# Changes to a nanobody against a MarR family repressor

Target, the MarR family 2-MHQ and catechol resistance regulon transcriptional repressor from Bacillota: MQEDNYILIKMHRINSTIDRKTAHIAAQYGLTLGQFGVLEALYHAGDLTVGEVKEKILSTDGTIPVVVRNLVKCDLIRQRKDENDGRRHILSLTDKGREVIAKAYPENAVMIEQEMQVWNEEEKQTLVRLFKKFAR

Starting nanobody (VHH): QVQLQESGGGLVQAGGSLRLSCAASGSISSFFMIGWYRQAPGKQRELVAHSDHRGITYYADSVKGRFTISRDNAKNTVYLQMNSLKPEDTAVYYCNAIVKGEEGYYASYWGQGTQVTVSS

Backbone model:
């Protein structure tokens, strides 16, 4: 169907628009888009392995190992070996990292809400129902 | 479904104080975040103060040292104590809660707002 390509293109454009606005907010706090994503994942979920962070991040402008290395260098996260598997590394927020993301995250959450105001509540509920059909 | 109701707004002279209250219909101890935003006419809504899921408080630079956010978990109420008020603090103040919803995504809830007017 002609609608299929339109839907796919529009989803990419919406995501790109949101990502640009998130990147702008992140930059106010000295963060790249990828750095914001890592900090946000840890802020919501607590300590995570590098693999778990990769699964949770929606978008990044760099590879996750590079983003993680730079965040450690800036003292925004710390890294330790997993006690049960020494080949895996666990990431946690430092106090400095927590202070930064606790300010940046709410500002980004407000931006997302503002962007989604193009839909009313009924339309948002319909979108959620339709997205659930696509699952995985 | 969280309902939030603000109260305590009003007219006050510069240098004065007000205490805003936000009563929640759910347990605020389970919220990911709860806090206060404000919106002046013709401006974007801005964060004033919030308390995150670990109980750590955060303040906008413009209000730091003058405003204090606090919780009463037993009453499911969050407060904003506003001291040394300035005309620039004039805005509608909104309570906001971020709560983990079904299927792992977060829901945001807003109160109706309470007007704060600071006269010179």
């Amino acid at each position: 169907m002609q609608e299929d390509n339109y839907i796919l293109i529009k989803m990419h454009r919406i995501n790109s628009t949101i990502d640009r606005k998130t990147a702008h907010i992140a930059a106010q706090y000295g963060l790249t888009l990828g750095q914001f994503g890592v900090l946000e994942a840890l802020y919501h979920a607590g300590d995570l392995t590098v693999g778990e962070v990769k699964e949770k991040i929606l978008s990044t402008d760099g590879t996750i190992p590079v983003v993680v290395r730079n965040l450690v260098k800036c003292d925004l996260i710390r890294q330790r070996k997993d006690e049960n598997d020494g080949r895996r590394h666990i990431l946690s927020l430092t106090d400095k990292g927590r202070e930064v993301i606790a300010k940046a995250y709410p500002e980004n959450a407000v931006m997302i809400e503002q962007e989604m105001q193009v839909w009313n509540e009924e339309e948002k509920q319909t979108l959620v129902r339709l997205f659930k059909k696509f699952a995985r | 479904q969280v309902q939030l109701q603000e109260s305590g707004g009003g007219l006050v002279q510069a240098g004065g104080s007000l205490r805003l209250s936000c009563a929640a219909s759910g347990s605020i101890s389970s919220f990911f975040m709860i806090g206060w935003y404000r919106q002046a006419p013709g401006k974007q809504r801005e964060l004033v103060a919030h308390s995150d899921h670990r109980g750590i408080t955060y303040y906008a630079d413009s209000v730091k040292g003058r405003f204090t956010i606090s919780r009463d978990n037993a009453k499911n109420t969050v407060y904003l104590q506003m001291n040394s008020l300035k005309p620039e603090d004039t805005a509608v103040y909104y309570c906001n809660a971020i709560v983990k919803g079904e299927e792992g995504y977060y829901a945001s809830y807003w109160g109706q707002g309470t007007q704060v007017t600071v006269s010179s």

The site was a helical surface of the target, with aromatic residues (Tyr43, His44, Tyr105), small nonpolar ones (Ala102, Pro106, Val110) and charged ones (Arg98, Lys103, Glu113, Lys132). Numbering is sequential along each chain and follows no antibody scheme. All structures and effects on binding were computed from a model, and none was measured.

## Step 1: p.Asp52Ile and p.Glu103Tyr

With p.Asp52Ile in CDR2 and p.Glu103Tyr in CDR3, the modelled interface deteriorated relative to the starting design, which remained the incumbent. Binder Asp52 had grazed target Tyr43, and binder Glu103 had rested against target Lys132. Both acids may have suited these polar neighbours, but the variant could not be placed reliably, and neither change could be blamed alone.

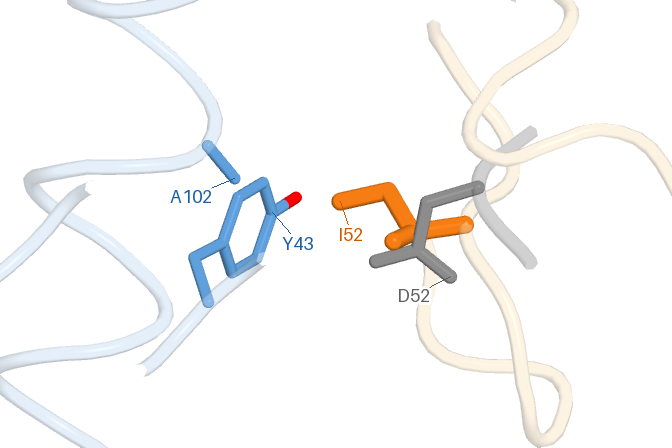
Binder p.Asp52Ile is shown near target Tyr43 and Ala102, with the old side chain gray, the new one orange and target residues blue. In every panel, a dashed line is a polar contact in that particular model; the text counts only contacts that most of the models share.

## Step 2: p.Tyr58Asp

The CDR2 change p.Tyr58Asp made the modelled interface deteriorate and was dropped. The tyrosine had lain against target Ala102, and no dependable pose emerged for the variant. Aspartate may have been repelled by nearby target Glu99.

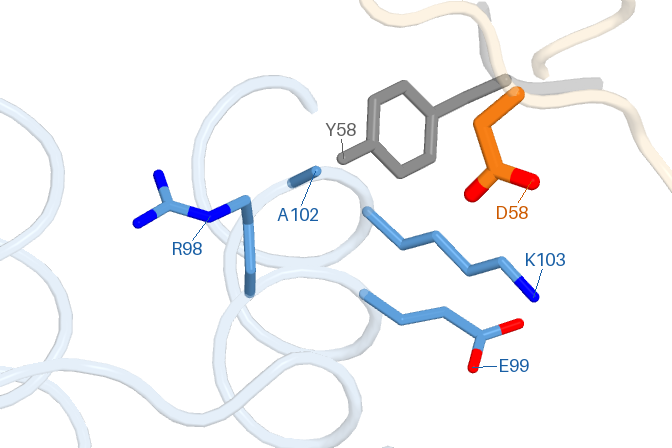
Binder p.Tyr58Asp is shown with target Arg98, Glu99, Ala102 and Lys103.

## Step 3: p.Glu103Asp and p.Ser108Lys

The modelled interface deteriorated under the CDR3 pair p.Glu103Asp and p.Ser108Lys, so the incumbent stayed. Binder Glu103 had met target Lys132, while binder Ser108 had only brushed target Glu113. The shorter acid may have lost reach, or the lysine may have been too bulky despite its complementary charge. The pose was too uncertain to tell.

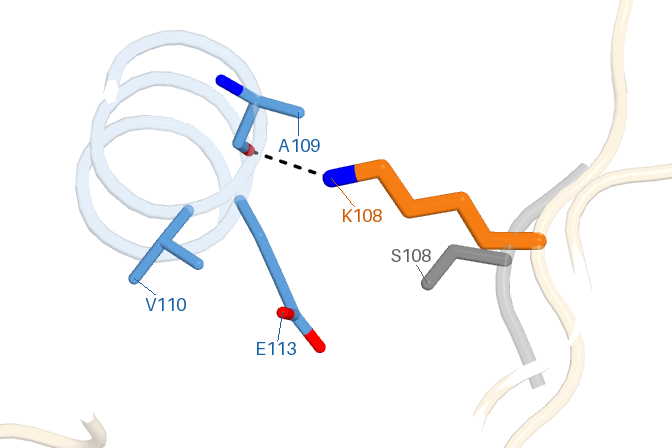
Binder p.Ser108Lys is shown with target Ala109, Val110 and Glu113.

## Step 4: p.Tyr106Trp

In CDR3, p.Tyr106Trp improved the modelled interface and was carried forward. Like the tyrosine, the tryptophan lay against target His44, but it also formed a hydrogen bond to it. A broader ring with an NH donor plausibly suited the histidine enough to outweigh a lost salt bridge between binder Asp61 and target Lys103.

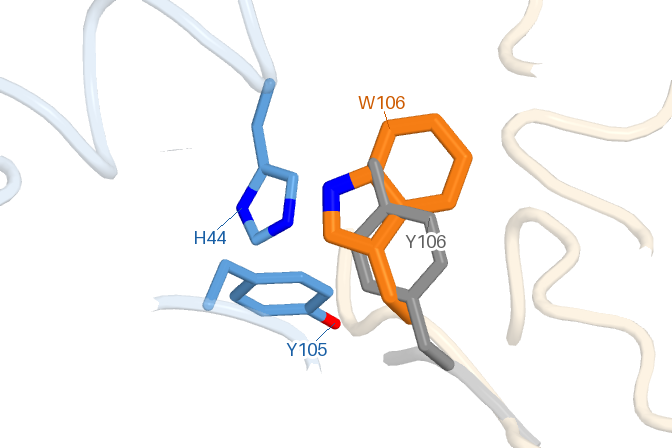
Binder p.Tyr106Trp is shown with target His44 and Tyr105.

## Step 5: p.Ile98Arg

After p.Ile98Arg in CDR3, the modelled interface was essentially unchanged, and the incumbent was retained. Both side chains leaned on target Tyr105. The aliphatic stem of arginine apparently stood in for isoleucine, while its charge gained no partner.

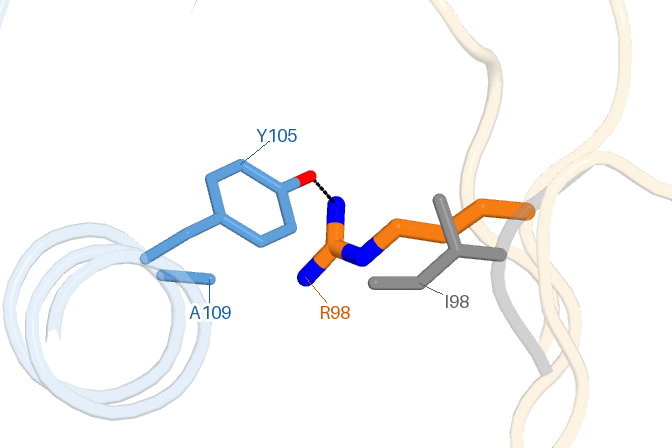
Binder p.Ile98Arg is shown with target Tyr105 and Ala109.

## Step 6: p.Arg54Ile and p.Ile98Leu

Combining p.Arg54Ile in CDR2 with p.Ile98Leu made the modelled interface deteriorate sharply, and both were discarded. Binder Arg54 had touched target Arg98 despite their like charges, and binder Ile98 had touched target Tyr105. Removing the apparent repulsion did not rescue the pair, which had no reliable pose. Lost packing between the arginines or leucine's different branching could have been responsible.

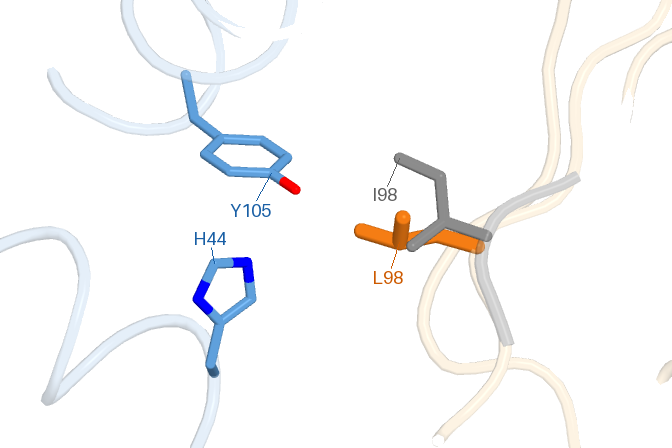
Binder p.Ile98Leu is shown with target His44 and Tyr105.

## Step 7: p.Phe32His and p.Met33Gln

The CDR1 changes p.Phe32His and p.Met33Gln brought a large deterioration of the modelled interface and were not kept. Binder Phe32 had covered target Tyr43 and His44, and binder Met33 had nestled among target Tyr43, Tyr105 and Pro106. The variant's placement was uncertain, but making both side chains polar probably removed useful hydrophobic contact with these rings.

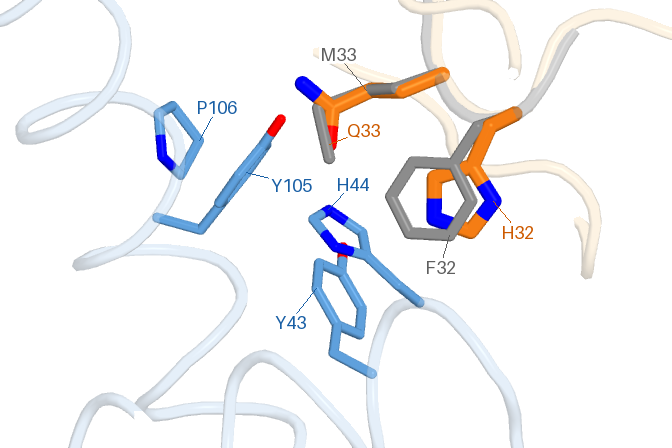
Binder p.Phe32His and p.Met33Gln are laid onto the earlier design's pose, beside target Tyr43, His44, Tyr105 and Pro106.

## Step 8: p.Phe32Lys and p.Ile98Val

When p.Phe32Lys was paired with p.Ile98Val, the modelled interface deteriorated and the incumbent stood. The original residues had contacted target Tyr43, His44 and Tyr105 between them, and their replacements could not be located with confidence. A flexible cation and a smaller nonpolar group presumably covered this aromatic patch less well.

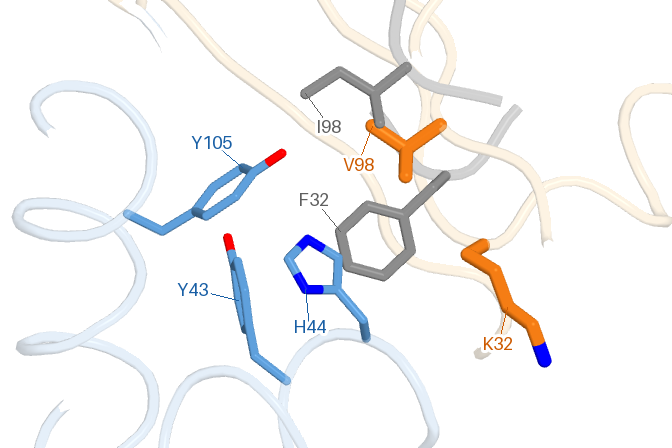
Binder p.Phe32Lys and p.Ile98Val are shown with target Tyr43, His44 and Tyr105.

## Step 9: p.Ile98Arg and p.Gly101Lys

Together, p.Ile98Arg and p.Gly101Lys in CDR3 improved the modelled interface, and both joined the incumbent. Binder Arg98 lay against target Tyr105 and now formed a salt bridge with target Glu113, although binder Trp106 lost its hydrogen bond to target His44. Binder Lys101, like the glycine before it, made no lasting contact. Since arginine alone had been neutral, the lysine may have helped indirectly by altering the loop's shape, though it was never tested by itself.

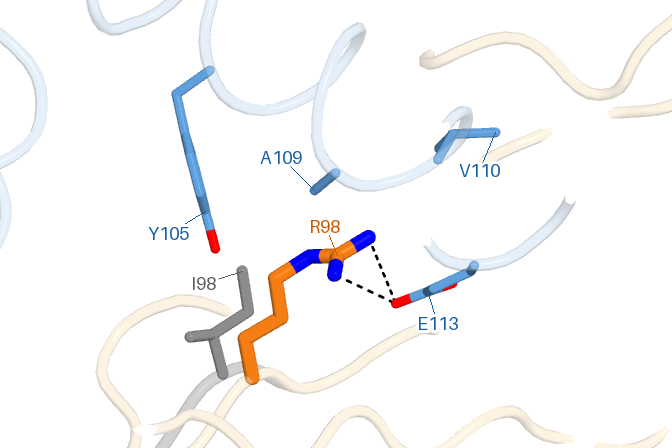
Binder p.Ile98Arg is shown with target Tyr105, Ala109, Val110 and Glu113.

## Step 10: p.Phe32Asp

The modelled interface deteriorated with p.Phe32Asp, so phenylalanine was retained. Its ring had rested on target Tyr43 and His44, whereas aspartate held no consistent contact. This single change suggested that a short, charged side chain could not replace a ring here.

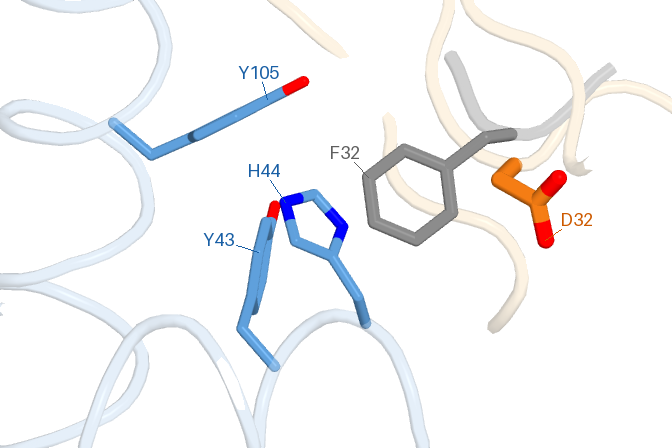
Binder p.Phe32Asp is shown with target Tyr43, His44 and Tyr105.

## Step 11: p.Phe32Tyr and p.Trp106His

With p.Phe32Tyr and p.Trp106His, the modelled interface improved, giving a new incumbent. Both new rings stayed against target His44, and binder Tyr32 gained a hydrogen bond to it while leaving target Tyr43. Elsewhere, binder His53 met target Tyr43, the backbone of binder Tyr59 hydrogen-bonded to target Lys103, and binder Leu47 lost target Pro106. Adding a hydroxyl while keeping a ring plausibly suited the target histidine, but the two changes were not separated.

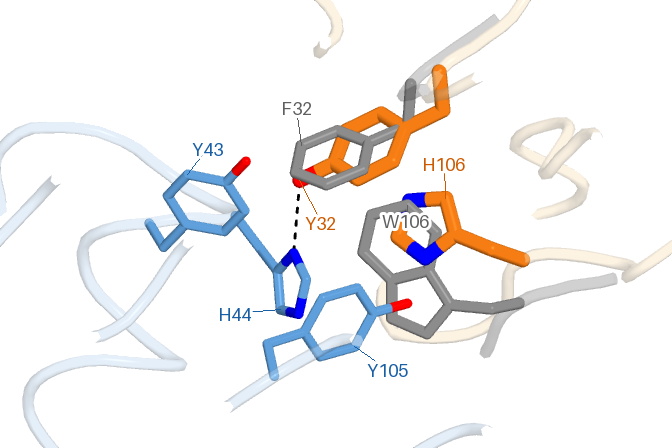
Binder p.Phe32Tyr and p.Trp106His are shown with target Tyr43, His44 and Tyr105.

## Step 12: p.Tyr58Lys and p.Arg98Gln

Under p.Tyr58Lys and p.Arg98Gln, the modelled interface deteriorated severely, and neither was adopted. In the incumbent, binder Tyr58 lay across target Glu99 and Ala102, and binder Arg98 paired with target Glu113. No trustworthy pose was obtained. Neutral glutamine could not preserve the salt bridge, which may account for part of the loss.

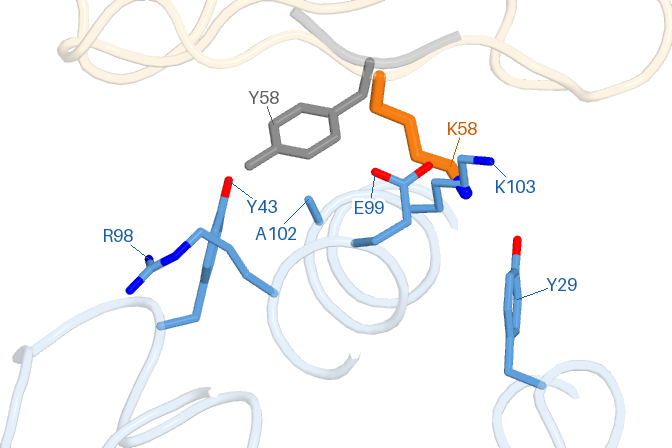
Binder p.Tyr58Lys is laid onto the earlier design's pose, near target Arg98, Glu99, Ala102 and Lys103.

## Step 13: p.Tyr58Arg and p.Arg98His

The pair p.Tyr58Arg and p.Arg98His caused the modelled interface to deteriorate greatly, leaving the incumbent in place. The same contacts were at stake, and the pose was again unresolved. Histidine, short and mostly uncharged, was probably a poor partner for target Glu113, though a positive charge at binder position 58 could also have hurt in both steps.

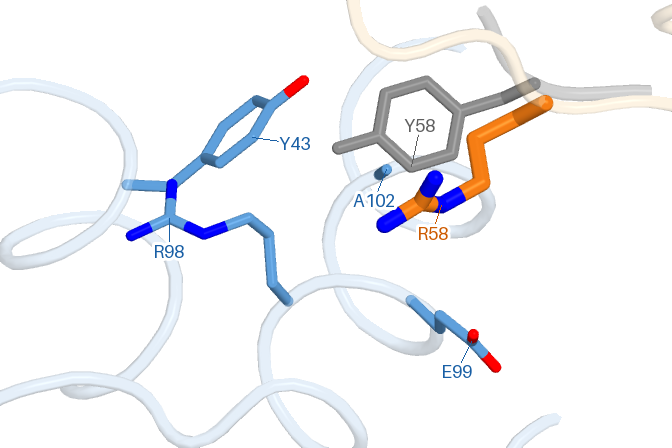
Binder p.Tyr58Arg is shown with target Tyr43, Arg98, Glu99 and Ala102.

## Step 14: p.Ile56Asp

The CDR2 change p.Ile56Asp improved the modelled interface and entered the incumbent. Isoleucine had made no regular contact, while aspartate just reached target Arg98. Binder Leu47 also settled against target Lys103. No salt bridge appeared at the changed position, so the benefit may have come from longer-range attraction, with the acid offsetting the neighbouring charges of target Arg98 and binder Arg54.

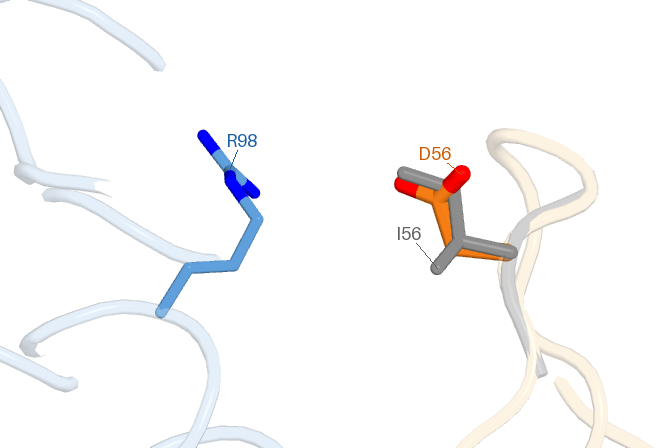
Binder p.Ile56Asp is shown with target Arg98.

## Step 15: p.Tyr58Asn

The modelled interface held about level with p.Tyr58Asn, and tyrosine was kept. Asparagine retained contact with target Ala102 but not Glu99, and binder His53 gained a hydrogen bond to the backbone of target Tyr43. The ring thus seemed dispensable. The contrast with similarly sized aspartate pointed to charge as the problem in step 2, although the backgrounds differed.

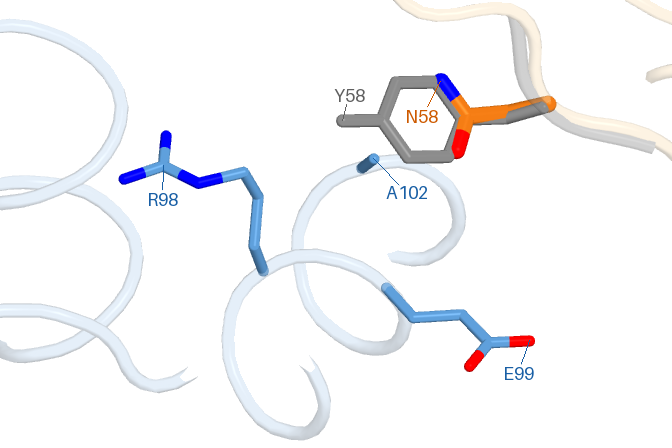
Binder p.Tyr58Asn is shown with target Arg98, Glu99 and Ala102.

## The resulting design

The best design overall came from step 14: QVQLQESGGGLVQAGGSLRLSCAASGSISSFYMIGWYRQAPGKQRELVAHSDHRGDTYYADSVKGRFTISRDNAKNTVYLQMNSLKPEDTAVYYCNARVKKEEGYHASYWGQGTQVTVSS

It differed from the start by p.Phe32Tyr, p.Ile56Asp, p.Ile98Arg, p.Gly101Lys and p.Tyr106His. Its modelled interface had improved greatly and was predicted with confidence.

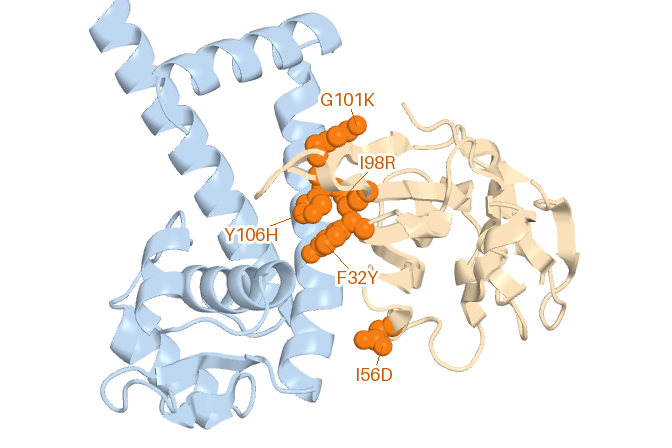
The whole final complex is shown with the target pale blue, the binder pale orange and side chains that differ from the start as orange spheres.

## What the predictions favoured

At the target's aromatic patch, the predictions favoured phenylalanine or tyrosine at binder position 32, with tyrosine hydrogen-bonding to target His44, and nonpolar binder Met33 against target Tyr43 and Tyr105. Only rings were tried at binder position 106, and His106 was not among the final contacts.

Around that patch, they favoured complementary charge: binder Arg98 facing target Glu113, accompanied by binder Lys101, and binder Asp56 near target Arg98. In the final model, binder Asp61, Lys64 and Glu102 also formed salt bridges with target Lys103, Glu99 and Lys132, respectively. Hydrogen bonds joined binder Asp52 to target Tyr43, binder His50 to the backbone of target Ala102, and binder Ser108 and Trp110 to target Glu113, while binder Tyr37 and Trp110 covered target Val110. None of these supporting residues was tested singly.

The predictions argued against charged residues at binder positions 32 and 58, the latter accepting neutral tyrosine or asparagine. They also cautioned against replacing binder Met33, Arg54, Glu103 or the salt-bridged Arg98. Apart from aspartate at positions 32 and 58, these warnings rested on paired changes and were less certain.